The target is a bacterial methylmalonyl-CoA mutase.

Target sequence: MGVSAVVAALRGRKAIVTKLGMDAHWRGAIVVANALRDAGMDVVYLGHTVAAELAAVAVQEDPVLVGLSTLSGNHLTECASVMAAFREAGLDDVVVVAGGTIPPADRAKLLALGVDQVFGVGSPLTSIVDEVAALVTSRTGTP

Starting minibinder: MTMEEMLEKLSPEEREKMLKNVTFARIYPSGMIYIRRNPGRDDEEMFDVMEIIMRLLKEFLASQ

Predicted structure:
């Protein structure tokens, strides 16, 4: 086993891992996605996309988790658009996390937009998976 | 670009990697990439698959 009881709650659940706007580095997003798959999740990748398209895919896929891989500079605008599109689409139950080269000063701003957690450069993969699992468990209301 | 169209453009080796690692992939008219992974477990192969898809995206956008 080796998987904590909280992480086991991810098994069989769906995540979307996405890159918004102009591209950055896919390796980090793939590494995180592979860790989520090791925890038993089904992962869909979206790239070269915008908030409205992401929301439409999320309605179709009905994921428990959306991970946003964003570039510094544009992340506040991009995440604001995503959270607005998710509200418009009725995706209130979806856990949204953000990662990438996000300045520490912008963490609080992203959380205020409704992003559930922000992972900076150097965040250990095990910490990312554990925190996501906890958020998903809390959001789905499992007693 | 549909997954069938992608596979037609690929070498036998690239096609094998694609089919092993993704159930479905598409490049939409907007340029959005959608990839549904299947239970492939090799991180290096998925990096290769993503590079293949990024190459196909560049070709697709150039043809618009």
């Amino acid at each position: 086993m080796g998987v904590s009881a909280v992480v086991a709650a991810l098994r069989g659940r769906k995540a979307i891992v996405t890159k918004l706007g102009m591209d950055a580095h896919w390796r980090g997003a793939i590494v995180v996605a592979n860790a989520l798959r090791d925890a038993g999740m089904d992962v869909v990748y979206l790239g070269h996309t915008v908030a409205a398209e992401l929301a439409a895919v999320a309605v179709q896929e009905d994921p428990v988790l959306v991970g946003l891989s964003t570039l510094s500079g544009n992340h506040l605008t991009e995440c604001a658009s995503v959270m607005a599109a998710f509200r418009e689409a009725g995706l209130d139950d979806v856990v949204v996390v953000a990662g990438g080269t996000i300045p520490p000063a912008d963490r609080a701003k992203l959380l205020a937009l409704g992003v559930d957690q922000v992972f900076g450069v150097g965040s250990p993969l095990t910490s990312i998976v554990d925190e996501v699992a906890a958020l998903v468990t809390s959001r789905t209301g499992t007693p | 670009m549909t997954m069938e169209e992608m596979l037609e453009k690929l070498s036998p080796e690239e096609r094998e990697k694609m089919l092993k690692n993704v159930t479905f992939a598409r490049i939409y008219p907007s340029g959005m990439i959608y990839i549904r992974r299947n239970p492939g477990r090799d991180d290096e192969e998925m990096f290769d698959v993503m590079e293949i898809i990024m190459r196909l995206l560049k070709e697709f956008l150039a043809s618009q």

All structures here are computed, so every effect on binding is a prediction, not a measurement.

Design 1 applies S30F+L57F to the starting binder, the initial reference. Binder Ser30 hydrogen-bonds to target Glu53, and binder Leu57 rests against target His48. The design ranks lower. Each new ring touches the same partner, but the hydrogen bond goes and binder Met32 loses contact with target Glu53. Added bulk may fit poorly at either site.

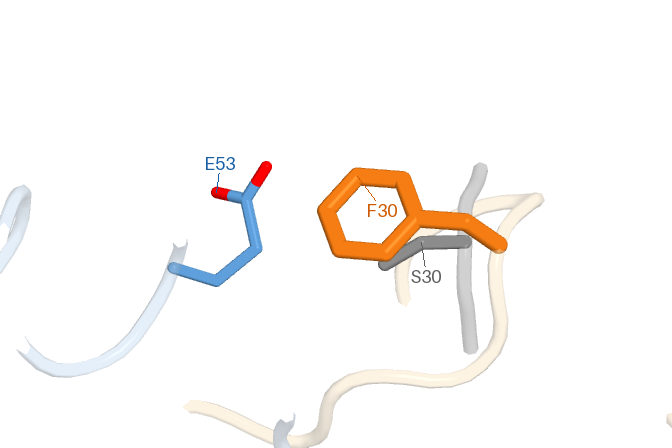
S30F beside target Glu53, with the old side chain gray, the new one orange and the target blue. The close-ups each come from a single predicted structure, whose polar contacts are dashed; the text counts only contacts that most of the models share.

Design 2 is R36Q+F47W. The binder's strand residue Arg36 forms salt bridges with target Asp42 and Glu61, and its helical Phe47 contacts target Arg27, Ile30 and Val31. Predicted binding is worse. Gln36 finds no steady partner and Trp47 misses target Val31, so lost charge pairing or poorer ring fit could be responsible.

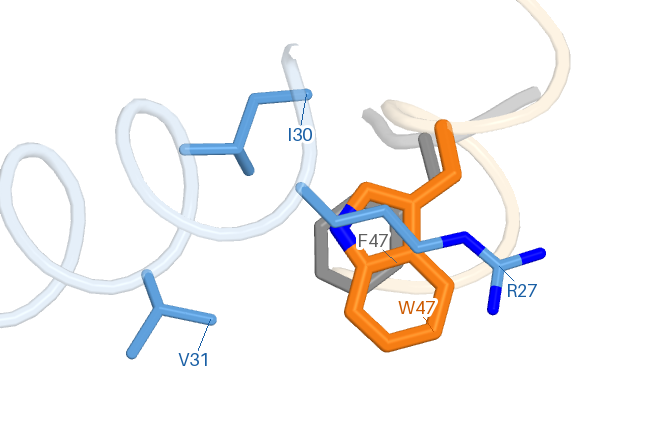
F47W with target Arg27, Ile30 and Val31.

Design 3, G31L+F47G, changes binder Gly31, whose backbone hydrogen-bonds to target His48, and the Phe47 ring lying against the target helix. It ranks far lower, and no reliable bound arrangement emerges. Removing the ring probably strips away hydrophobic packing, though leucine may also crowd the start of the binder strand.

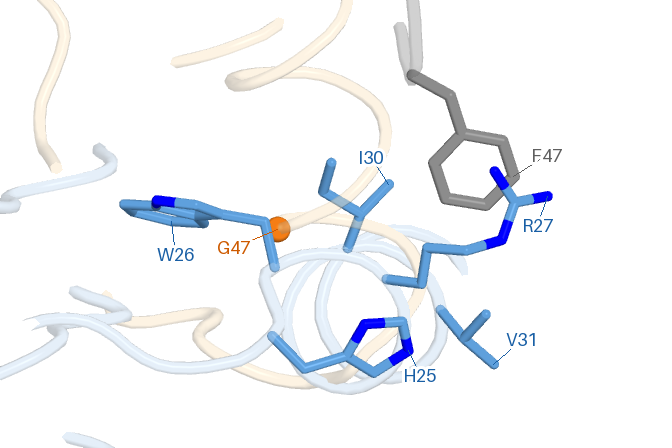
F47G overlaid on the reference pose, near target Arg27, Ile30 and Val31.

Design 4 is M32R+I33L. Binder Met32 touches target Thr49, Glu53 and Val57, while binder Ile33 pairs backbones with target Gly47. It comes out far behind in the prediction. Leu33 keeps the pairing, and Arg32 forms a salt bridge with target Glu53 but leaves Thr49 and Val57. The new charge pair apparently cannot repay the lost nonpolar contact.

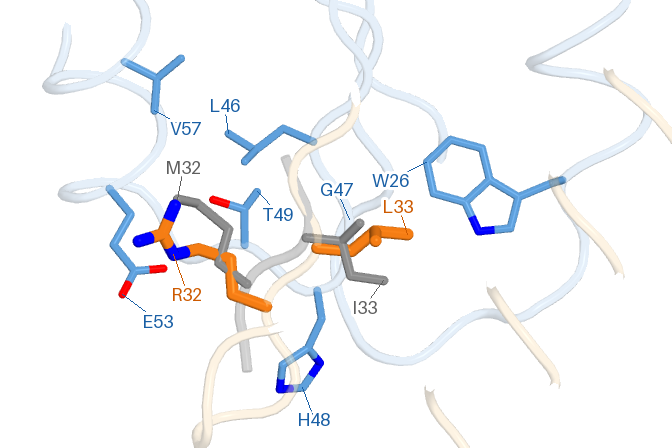
M32R+I33L with target Gly47, Thr49, Glu53 and Val57.

Design 5, I33Y+F47T, replaces binder Ile33, next to target Gly47, and binder Phe47, on the target helix. It ranks lower. Tyr33 adds contacts with target Trp26 and His48, but Thr47 only grazes the helix, and binder Met54 loses target Trp26. The lost packing probably outweighs the gains.

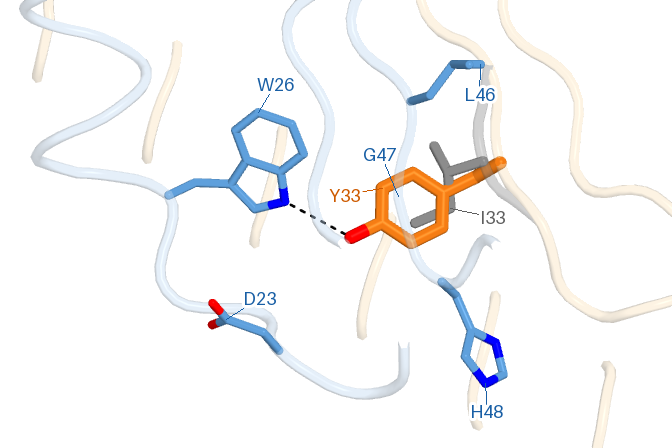
I33Y with target Trp26, Gly47 and His48.

Design 6 is M32D+G40E. Binder Met32 lies against target Thr49, Glu53 and Val57, and the backbone of binder loop residue Gly40 hydrogen-bonds to target Arg37. The design is predicted to bind far worse. Its placement is uncertain, but aspartate may be repelled by target Glu53, and the loop may need glycine's flexibility.

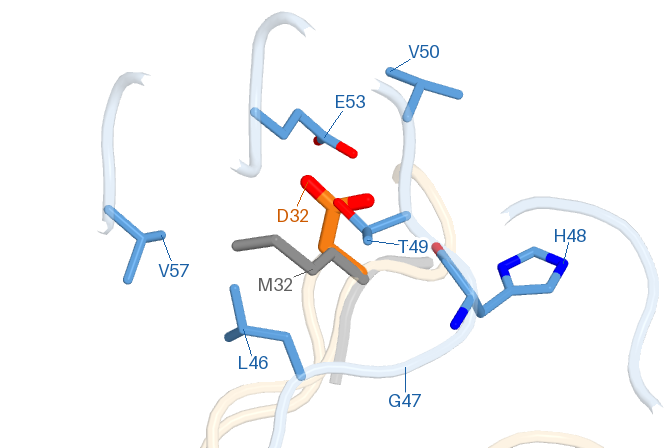
M32D overlaid on the reference pose, near target Thr49, Glu53 and Val57.

Design 7, I35A+M50K, alters binder Ile35, which pairs with and leans on target Tyr45, and binder Met50, which covers target Trp26 and Ile30. It ranks far lower. The complex has no dependable geometry. Shrinking one hydrophobic side chain and charging another plausibly undermines the nonpolar center of the interface.

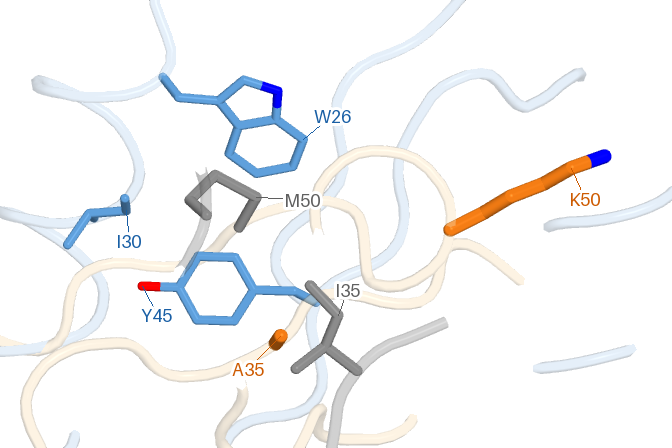
I35A+M50K overlaid on the reference pose, with target Trp26, Ile30 and Tyr45.

Design 8 is M32K+I33L, again changing the binder methionine beside target Thr49, Glu53 and Val57 and the isoleucine paired with target Gly47. The prediction puts it far behind. Leu33 holds the pairing, but Lys32 touches only target Leu46. Charge of either sign seems unwelcome at binder position 32, although a second mutation accompanies it each time.

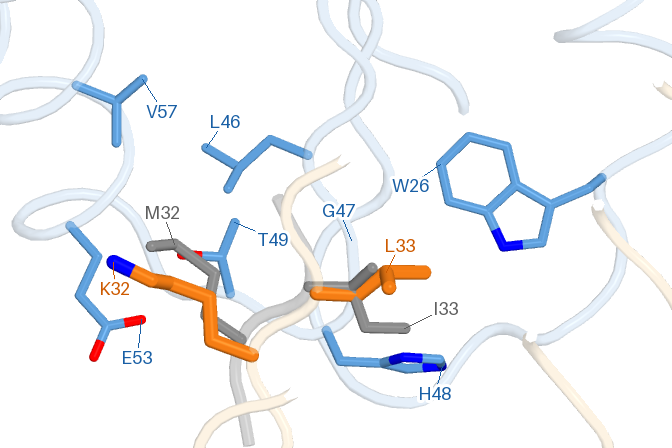
M32K+I33L with target Leu46, Gly47, Glu53 and Val57.

Design 9 is R37L+D43L. Binder Arg37 and Asp43 both hydrogen-bond to target Asn34, and the arginine also lies against target Tyr45 and the target's own positively charged Arg37. The design ranks far higher and becomes the reference. Binder Leu37 contacts target Ala33 and Arg37 and pairs backbones with target Val43, while binder Leu43 meets target Val31 and Asn34. Binder Phe47 and Glu51 also reach target Trp26. Relief of charge repulsion, longer strand pairing and added hydrophobic contact probably contribute, but the two mutations cannot be credited separately.

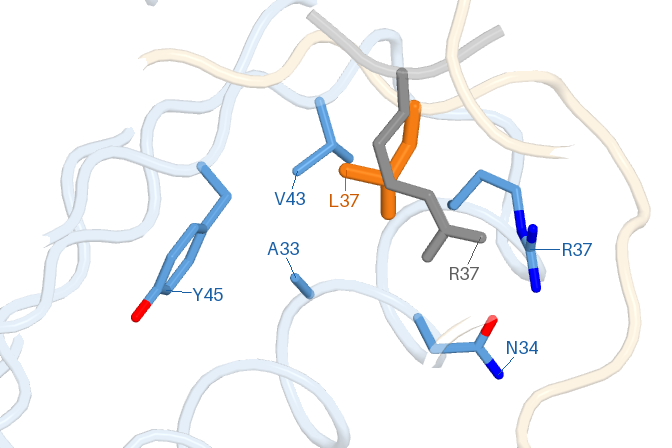
R37L with target Ala33, Asn34, Arg37, Val43 and Tyr45.

Design 10, I35R+L37Q, replaces binder Ile35, on target Tyr45, and the new Leu37, by target Ala33, Arg37 and Val43. Predicted binding is far worse, and the binder cannot be placed with confidence. This face of its strand likely needs nonpolar side chains, since polar groups are costly to bury.

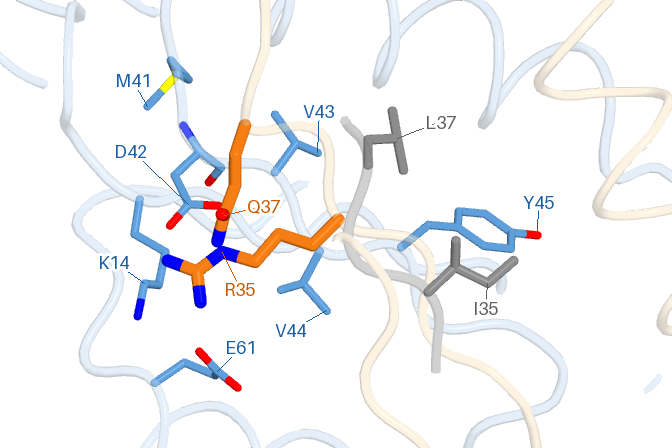
I35R+L37Q overlaid on the reference pose, near target Asp42, Val43, Val44 and Tyr45.

Design 11 is I35F+L43F. Binder Ile35 contacts target Tyr45, and binder Leu43 contacts target Val31 and Asn34. It ranks lower. Phe35 keeps its pairing and adds target Ile30, but Phe43 loses target Val31, and binder Tyr34 no longer rests against target Glu61. The rings may be too bulky together.

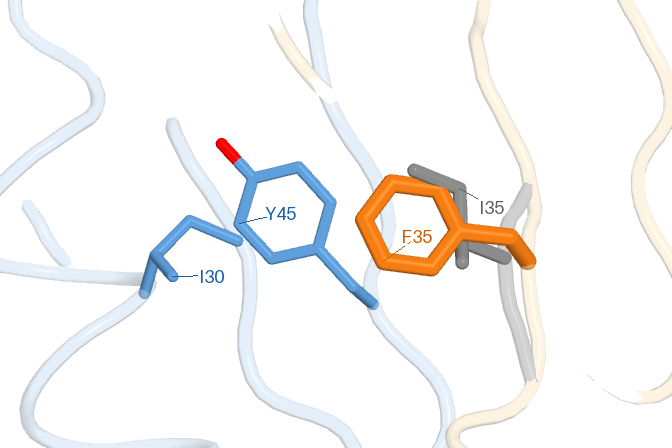
I35F with target Ile30 and Tyr45.

Design 12, L43F+F47S, changes binder Leu43, on target Val31 and Asn34, and binder Phe47, now spanning target Trp26, Arg27, Ile30 and Val31. It comes out behind in the prediction. Phe43 keeps leucine's partners and adds target Ile30, whereas Ser47 merely brushes target Trp26. Losing the ring at binder position 47 is the likelier cause.

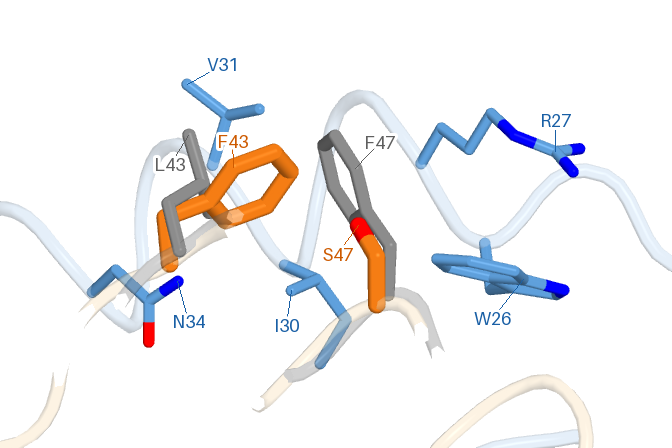
L43F+F47S with target Trp26, Arg27, Ile30, Val31 and Asn34.

Design 13 is R41P+L57R. The backbone of binder loop residue Arg41 hydrogen-bonds to target Arg37, and binder Leu57 touches target His48. The design is predicted to bind better and becomes the reference. Pro41 sits against target Arg37, and Arg57 retains the histidine contact. Proline may help by stiffening the loop and removing a positive charge near the target arginine, though either mutation could account for the gain.

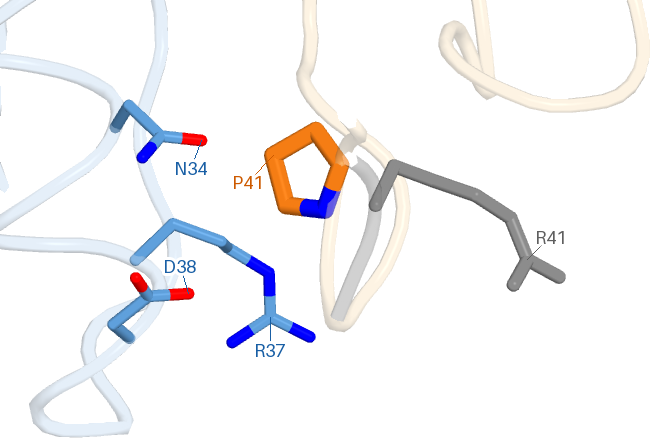
R41P with target Asn34, Arg37 and Asp38.

Design 14, E8A+I35V, changes Glu8, which lies in the binder's first helix without a steady target partner, and binder Ile35, on target Tyr45. It ranks about the same, so the reference stays. Ala8 also lacks a partner, and Val35 preserves the pairing and packing, probably because valine is likewise branched and suited to strands.

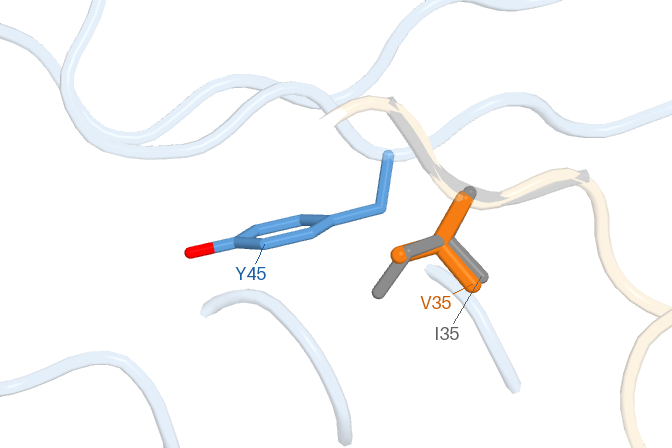
I35V beside target Tyr45.

Design 15 is Y34Q+I35V. Binder Tyr34 lies across target Val44, Leu46 and Val57 and hydrogen-bonds to target Glu61, while binder Ile35 meets target Tyr45. The prediction is essentially level, and neither mutation is kept. Gln34 retains only target Leu46, Val35 holds its contacts, and binder Ile33 gains target Tyr45. The contacts do not readily explain this tolerance.

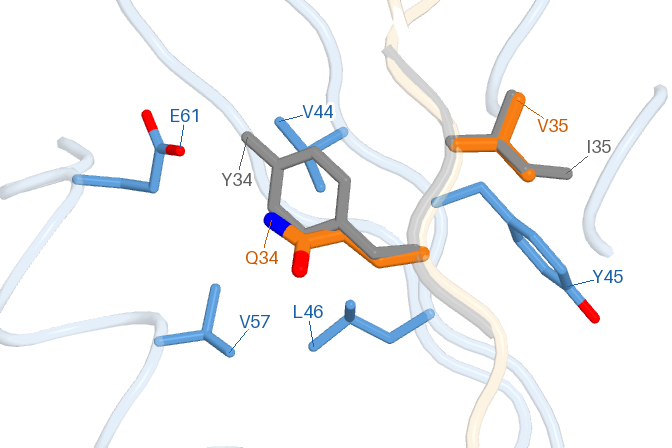
Y34Q+I35V with target Val44, Tyr45, Leu46, Val57 and Glu61.

Design 16, L37F+L43S, replaces the binder leucines that face target Ala33 and Arg37, and target Val31 and Asn34, respectively. It ranks lower. Phe37 keeps its backbone pairing but turns to target Ile30 and Tyr45. Ser43 hydrogen-bonds through its backbone to target Asn34 but loses Val31, and binder Pro41 leaves target Arg37. The leucine pair seems to fit the target helix better.

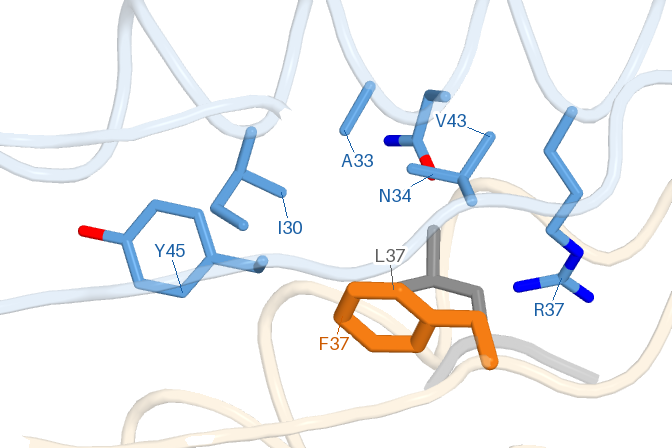
L37F with target Ile30, Ala33, Arg37, Val43 and Tyr45.

Design 17 is S30K+I35V. Binder Ser30 hydrogen-bonds to target Glu53, and binder Ile35 rests on target Tyr45. Predicted binding is about unchanged, and the reference stands. Val35 keeps its contacts while Lys30 hardly reaches the glutamate, suggesting that the serine's hydrogen bond is dispensable.

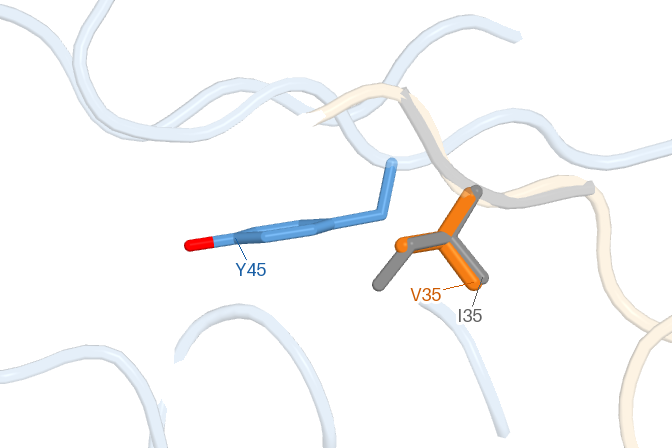
I35V next to target Tyr45.

The best overall is design 13, which carries R37L+R41P+D43L+L57R and ranks far higher than the start, with a confidently modeled interface.

Final sequence: MTMEEMLEKLSPEEREKMLKNVTFARIYPSGMIYIRLNPGPDLEEMFDVMEIIMRLRKEFLASQ

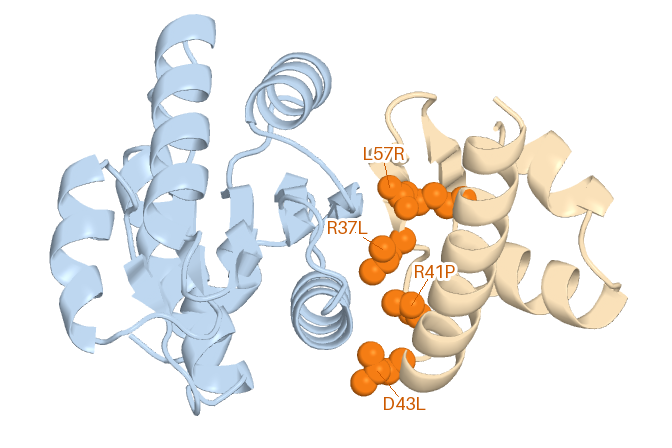
The final complex, with the target pale blue, the binder pale orange and the mutated side chains as orange spheres.

Against this target, the predictions favor a binder strand whose positions 33, 35 and 37 pair with the backbone of target Gly47, Tyr45 and Val43. They prefer methionine at binder position 32, isoleucine or valine at 35, and leucine at 37. Alongside, the binder helix should cover the target surface from Trp26 to Asn34 with the hydrophobic Leu43, Met46, Phe47, Met50 and Met54. Binder Pro41 and Arg57 are favored as a pair, while positions 8, 30 and 34 tolerate some change.

Because the mutations come in pairs, the cautions for single binder positions are inferences. The predictions favor avoiding charge at 32, 35 and 50, positive charge at 37 beside target Arg37, aromatic bulk at 35, 37 and 43, and any shrinking or enlarging of Phe47.